Substitutions in a minibinder against PuuR

The target is the HTH-type transcriptional regulator PuuR from Bacillota.

Target sequence: MPKIGRRLRDLRIQKKLTMKEVAEIAGIAQSSVSYIETGNNSPSIETLEAILTALGITIGEFFAEEKPELEPELRQLLDTAKKLTPEQRELAQRLLDALSKD

Starting binder sequence: SNKRSIAFVEEVQEVLRELRATKDKEYVKNMLQIIAILLKILVRRLVRSGNPAVDEETAKRLIKFLNSINFDDLGKAFDALDEVSEDLLRRLRA

In silico complex, binder last:
Amino acid sequence: MPKIGRRLRDLRIQKKLTMKEVAEIAGIAQSSVSYIETGNNSPSIETLEAILTALGITIGEFFAEEKPELEPELRQLLDTAKKLTPEQRELAQRLLDALSKD
Amino acid sequence: SNKRSIAFVEEVQEVLRELRATKDKEYVKNMLQIIAILLKILVRRLVRSGNPAVDEETAKRLIKFLNSINFDDLGKAFDALDEVSEDLLRRLRA
């Protein structure tokens, strides 16, 4: 998860967008963007998708750059997770956190 | 180290137990689909890292099996995911 924040910052700078612009598009506080980019806060799947959408890429494209073999499964995961309530997504997030640890 | 992969599969087993006690069938179906996807991701990671627990042929078989699960039959879907999880744990702990 901390590596996600650094990658998000690099992508934002590459796209020539400010943290304020990303926050406005994503519908979150600018301080939240800053905390996520510096690794002080881990984004939920929803928040990550909103930031990536503001950057003009999908969550699948974001991870395909590092792990291209995972793109189809990540797209399926995103589509399926959208069907869950916020409470139900908590359980899915627990599994994602366990899988992401390294 | 297999410790992180073992912990993940053990967490999957815990979640499967919780879902078996869950009455909301659409939620259960969606979660089982997510678990199948996450298990495929783990299998691919193990192969690409050269982990001896899963060779390329075993990975192809496991992924094909996971892709074949009918999530409209929740009982069979649970059994299939339990079987893959148990198989992976045996391999990782060996």

Every structure and every effect on binding described here is a computed prediction, not a measurement.

The first candidate has threonine in place of Val12, a residue in the binder's first helix that only grazes the target's Leu95. Carrying this substitution, the binder is predicted to bind like the starting design, which remains the template for further changes. Threonine grazes Leu95 just as valine does, so a similarly shaped, more polar side chain seems acceptable here.

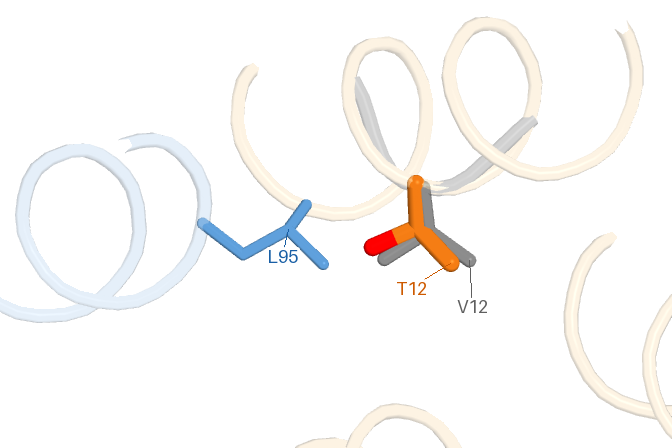
Threonine in place of Val12 beside target Leu95, with the old side chain in gray, the new one in orange and the target residue in blue. In every panel, a dashed line is a polar contact in that particular model; the text counts only contacts that most of the models share.

Next comes lysine in place of Arg45, in the second helix, where the arginine hydrogen-bonds to the backbone of target Leu99. Modelled against the target, this variant shows essentially no change in affinity, and the template stays. Lysine only brushes Leu99, which suggests that the hydrogen bond contributes little.

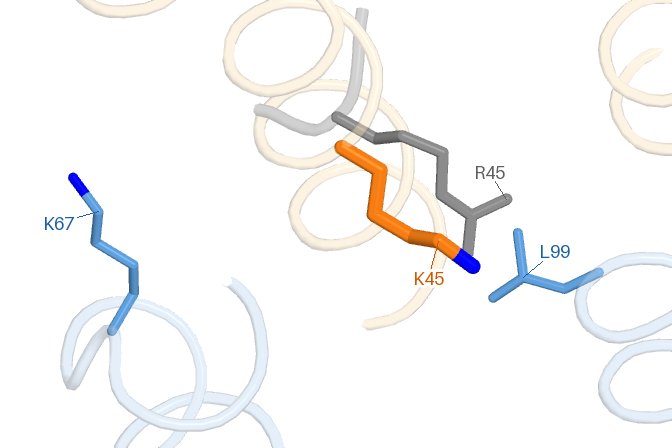
Lysine in place of Arg45, with target Lys67 and Leu99.

Met31, in the binder's second helix, rests against target Leu91 and Ala92, and this candidate puts lysine in its place. By the model's reckoning, the variant is a weaker binder than the template. It cannot be placed reliably on the target, so there are no new contacts to read. A plausible cause is the cost of bringing a charge into a nonpolar patch.

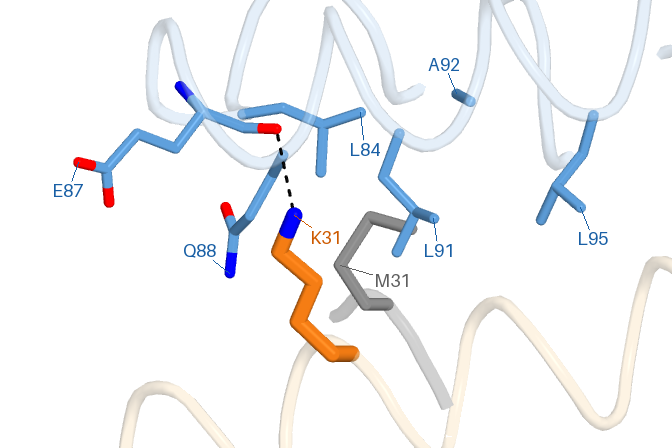
Lysine in place of Met31, with target residues including Leu84, Leu91, Ala92 and Leu95.

Further along the same helix, phenylalanine goes in place of Ile41, which lies against target Leu99. In this variant, predicted recognition of the target is far better, and it becomes the template. The ring keeps Leu99 and also reaches target Leu70 and Glu73. Binder Lys40 gains a salt bridge to Glu73, while binder Asp24 loses its hydrogen bond to target Gln88. The larger side chain probably spans a space between two target helices that isoleucine cannot.

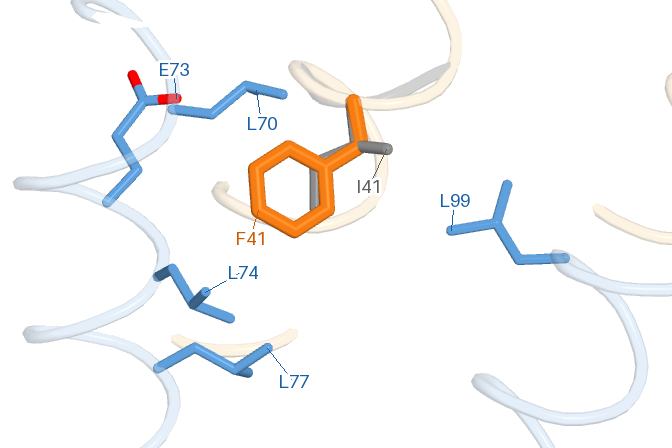
Phenylalanine in place of Ile41, with the old binder laid onto the new pose, among target Leu70, Glu73, Leu74, Leu77 and Leu99.

The following candidate has leucine in place of Phe41, the ring that touches target Leu70, Glu73 and Leu99. Computed affinity turns out far lower, so phenylalanine stays. Leucine meets target Glu73 and Leu74 but gives up Leu70 and Leu99, and the salt bridge from binder Lys40 goes too. Hydrophobicity alone appears insufficient here without the reach to touch both sides.

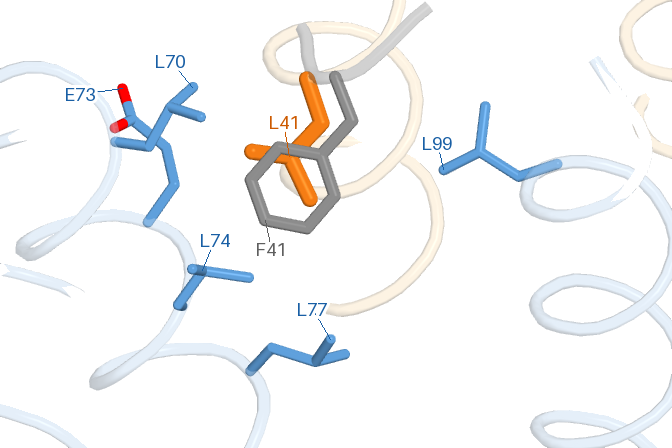
Leucine in place of Phe41, among target Leu70, Glu73, Leu74, Leu77 and Leu99.

Two substitutions now come together, alanine in place of Glu11 and alanine in place of Lys40. Glu11, in the first helix, forms a salt bridge with target Arg94 and lies against Leu95 and Ala98, while Lys40 pairs with target Glu73. Carrying both, the binder is expected to bind worse than the template. The alanines make only glancing contact, and both salt bridges disappear. Lost charge pairing or lost packing could be responsible, and this candidate cannot tell us which position matters more.

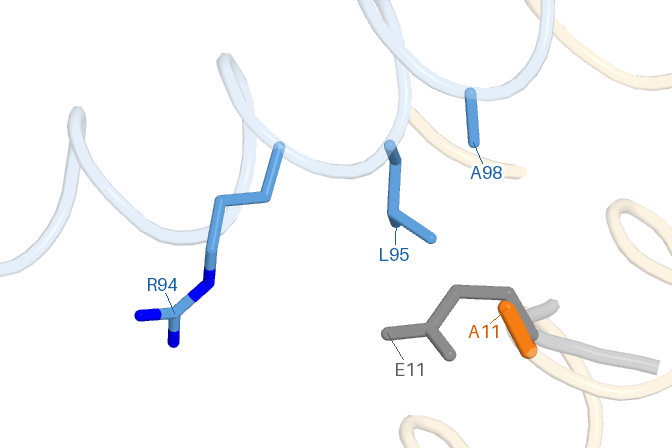
Alanine in place of Glu11, with target Arg94, Leu95 and Ala98.

Proline in place of Phe8 changes a first-helix residue that sits on target Ala98 and Leu99. Set against the target, this variant shows a predicted loss in affinity and is dropped. Proline still touches both residues, but binder Phe41 loses its contact with Leu99. Since proline lacks the amide hydrogen that a helix uses and offers less surface than phenylalanine, it may both strain the helix and loosen the packing nearby.

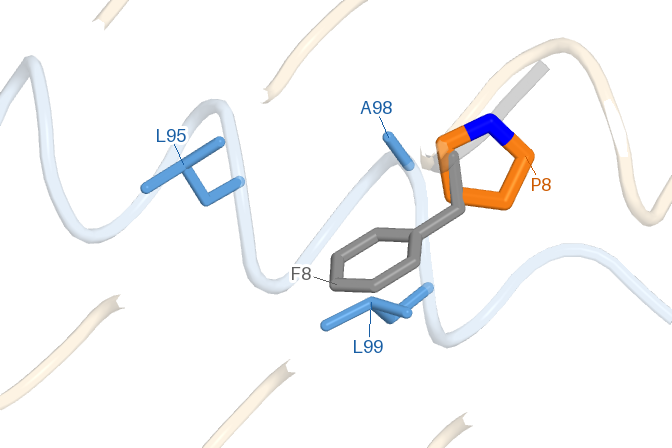
Proline in place of Phe8, with target Leu95, Ala98 and Leu99.

Another candidate puts valine in place of Met31, the side chain lying on target Leu91 and Ala92. The model judges it a weaker binder than the template. Valine loses both contacts and merely skims target Leu84, although a few contacts form elsewhere, including the hydrogen bond from binder Asp24 to target Gln88. Taken with the lysine result, this suggests that position 31 needs both length and a nonpolar end.

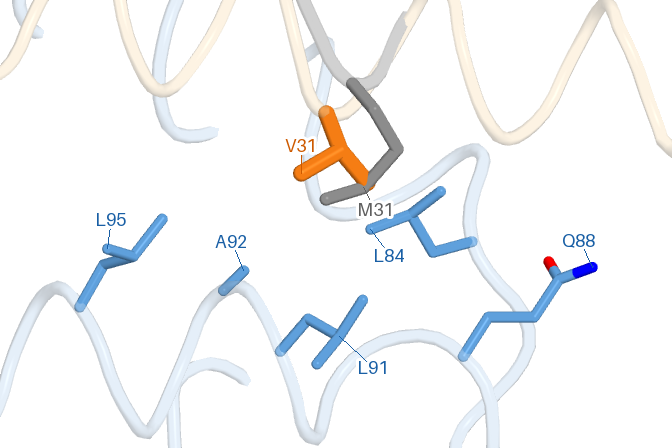
Valine in place of Met31, with target Leu84, Gln88, Leu91, Ala92 and Leu95.

Asparagine in place of Phe41 is then combined with tyrosine in place of Arg44. In the template, the phenylalanine contacts target Leu70, Glu73 and Leu99, and the arginine, a helical turn away, forms a salt bridge with Glu73. In this variant, predicted recognition is far poorer, and neither substitution is kept. The model finds no dependable arrangement for the complex. A small polar residue among the target's leucines is a reasonable suspect, but its effect cannot be separated from that of removing the arginine.

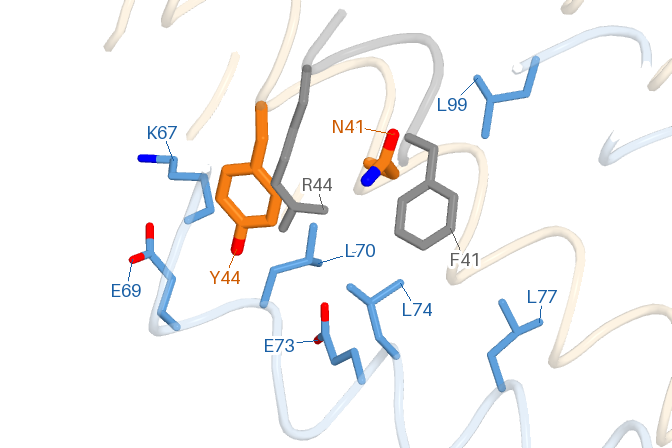
Asparagine in place of Phe41 and tyrosine in place of Arg44, with target residues including Glu69, Leu70, Glu73 and Leu99.

The next pair, both in the second helix, is leucine in place of Ile34 and lysine in place of Arg44. Ile34 rests on target Leu77 and Thr80, and Arg44 pairs with target Glu73. Modelled affinity following these substitutions turns out far lower, and the template stands. Lysine preserves the salt bridge, touches target Leu70 and hydrogen-bonds to the backbone of Glu69. Leucine keeps Leu77 but trades Thr80 for target Ala92. Binder Asn30 also comes off Thr80, and binder Lys40 loses its salt bridge. These losses may outweigh the gains, though neither substitution can be singled out from this candidate alone.

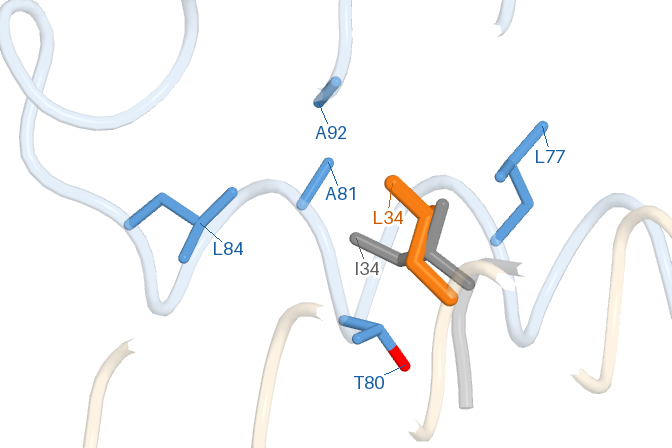
Leucine in place of Ile34, with target Leu77, Thr80, Ala81, Leu84 and Ala92.

In the first helix, tyrosine goes in place of Arg4 and alanine in place of Val15. Arg4 lies against target Lys101 and Asp102 and hydrogen-bonds to the Lys101 backbone, while Val15 touches target Leu91 and Leu95. Carrying the pair, the binder is predicted to bind better than the template, and takes over that role. Both new residues keep the same packing partners, although the backbone hydrogen bond is gone. Binder Leu19 now meets target Leu91, Asp24 hydrogen-bonds to target Gln88 and Arg44 touches target Leu70, while binder Glu11 gives up some packing. The smaller alanine might let the helix settle differently, but the gain can only be assigned to the pair.

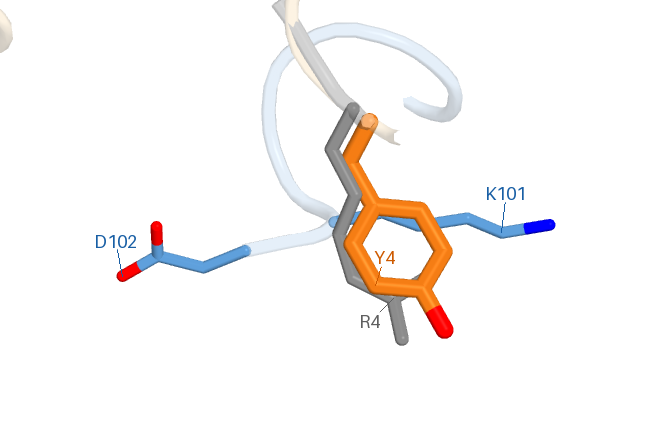
Tyrosine in place of Arg4, with target Lys101 and Asp102.

On this template, binder Glu11 forms a salt bridge with target Arg94 and touches Ala98, and the candidate has leucine in its place. The variant shows no real change in computed affinity and is not adopted. Leucine lies against target Arg94 and Leu95. Binder Glu18 also loses its salt bridge to Arg94, while binder Arg45 gains one to target Asp102. The new contacts may roughly make up for the lost ones.

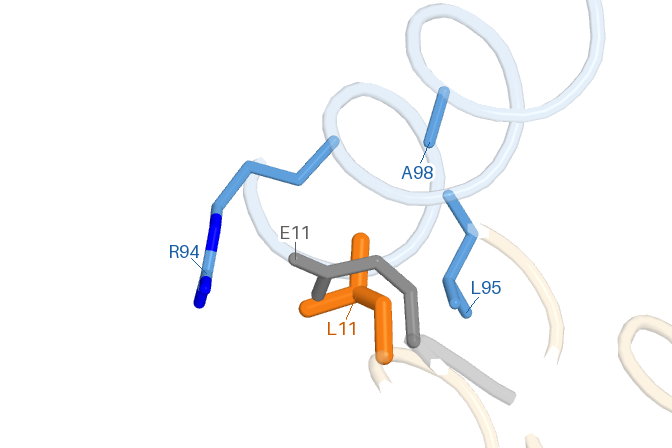
Leucine in place of Glu11, with target Arg94, Leu95 and Ala98.

Arginine in place of Ser49 alters a position at the end of the second helix that has no consistent contact with the target. By the model's reckoning, this variant is about as good a binder as the template, which is retained. The arginine forms a salt bridge and a backbone hydrogen bond with target Asp102. That residue ends the chain and is probably mobile and well solvated, which could explain why pairing with it brings so little.

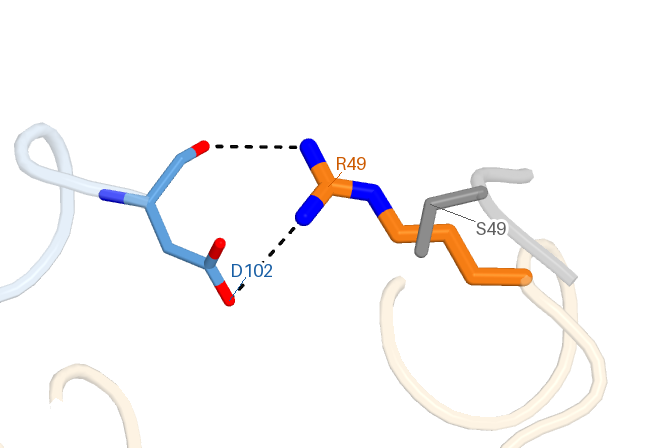
Arginine in place of Ser49, with target Asp102.

Glutamine in place of Glu11 comes with serine in place of Gln33. The glutamate pairs with target Arg94 and touches Ala98, whereas Gln33, in the second helix, only skims target Thr80. In this variant, predicted recognition is intact, and the template does not change. The new glutamine brushes target Arg94, Leu95 and Ala98, and the serine brushes Gln76 and Thr80. As with leucine, the salt bridge from position 11 appears dispensable in this template.

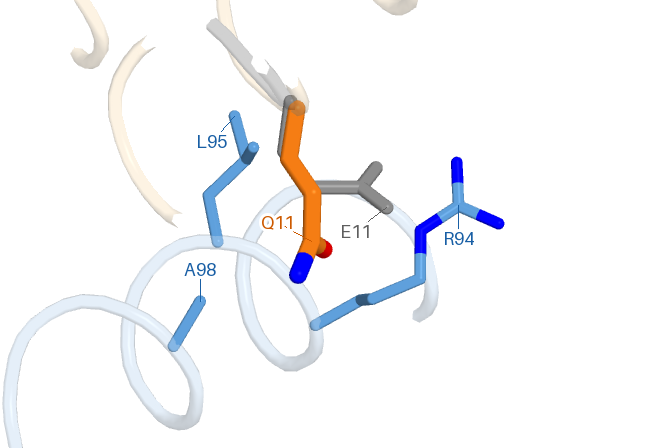
Glutamine in place of Glu11, with target Arg94, Leu95 and Ala98.

Methionine then goes in place of Phe41, which in this template contacts target Leu70, Glu73, Leu74 and Leu99. Predicted affinity turns out about unchanged, and phenylalanine is kept. Methionine touches Leu74 and Leu99, so it still links the two target helices, which neither isoleucine nor leucine does in the earlier designs. Reach therefore seems to matter more than aromatic character.

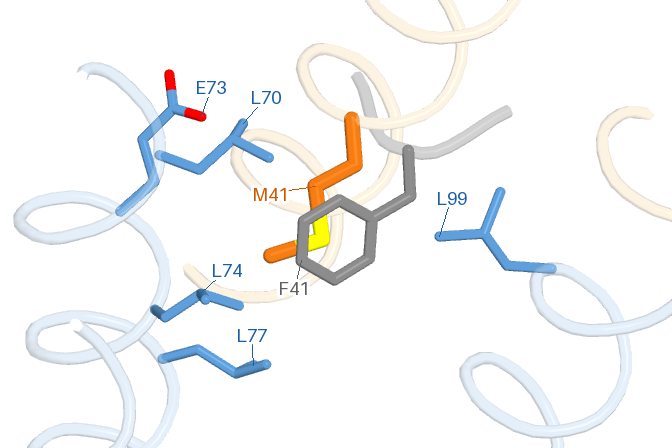
Methionine in place of Phe41, among target Leu70, Glu73, Leu74, Leu77 and Leu99.

Leucine in place of Ile34 now appears on its own, with the isoleucine resting on target Leu77, Thr80 and Ala81. With this substitution, the binder is expected to bind worse than the template. Leucine again keeps Leu77 and shifts to target Ala92, leaving Thr80 and Ala81, and binder Asn30 again loses Thr80. As the two side chains are isomers, the preference probably reflects shape, with isoleucine's branch near the backbone fitting this surface better.

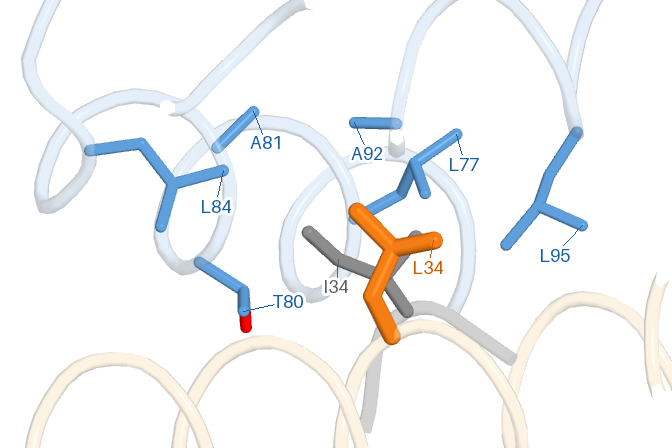
Leucine in place of Ile34, with target residues including Leu77, Thr80, Ala81 and Ala92.

Near the start of the second helix, arginine goes in place of Tyr27, which lies against target Leu84 and Gln88. Modelled against the target, this variant shows a large loss in affinity and is set aside. Arginine touches target Thr85 and Gln88, with a backbone hydrogen bond to the latter, but leaves Leu84, and binder Asp24 loses its own hydrogen bond to Gln88. A flexible, charged side chain is probably a poor replacement for an aromatic ring covering a leucine.

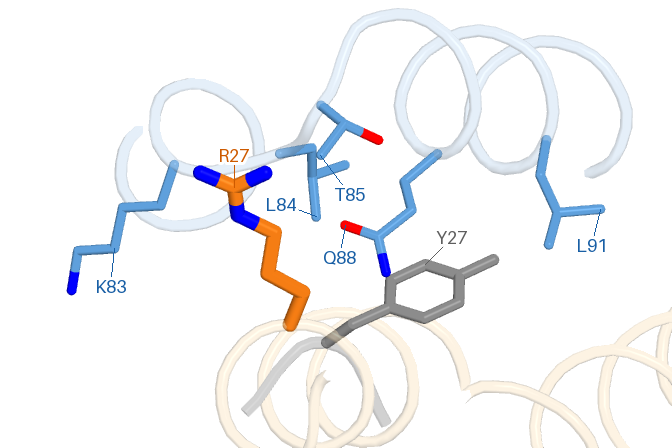
Arginine in place of Tyr27, with target Lys83, Leu84, Thr85, Gln88 and Leu91.

The best design overall has tyrosine in place of Arg4, alanine in place of Val15 and phenylalanine in place of Ile41. It is predicted to bind far better than the starting design, and its interface is modelled with confidence.

Final binder sequence: SNKYSIAFVEEVQEALRELRATKDKEYVKNMLQIIAILLKFLVRRLVRSGNPAVDEETAKRLIKFLNSINFDDLGKAFDALDEVSEDLLRRLRA

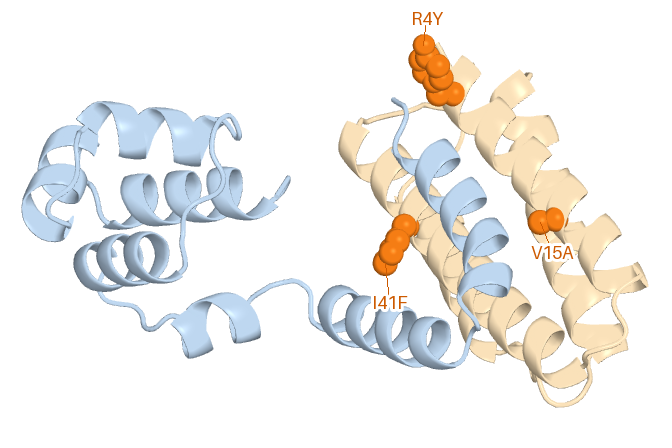
The whole final complex, with the target in pale blue, the binder in pale orange and the side chains that differ from the start as orange spheres.

Against this target, the predictions favor a binder whose helices cover a leucine-rich surface with nonpolar side chains of suitable length and shape. Binder position 41 shows this most clearly, preferring phenylalanine or methionine, which can span from target Leu99 to the helix bearing Leu70 and Leu74. Position 31 favors methionine against target Leu91 and Ala92, position 34 isoleucine against Leu77, Thr80 and Ala81, and position 27 tyrosine over Leu84. In the binder's first helix, phenylalanine at position 8 does better than proline, and Tyr4 and Ala15 are favored as a pair.

The polar rim is more forgiving in the predictions. Position 11 accepts leucine or glutamine, position 45 accepts lysine, and an added salt bridge from position 49 brings no clear gain, although cutting both Glu11 and Lys40 back to alanine is unfavorable. The other things to avoid are shorter side chains at positions 31 and 41, a positive charge at 27 or 31, leucine at 34, and proline at 8.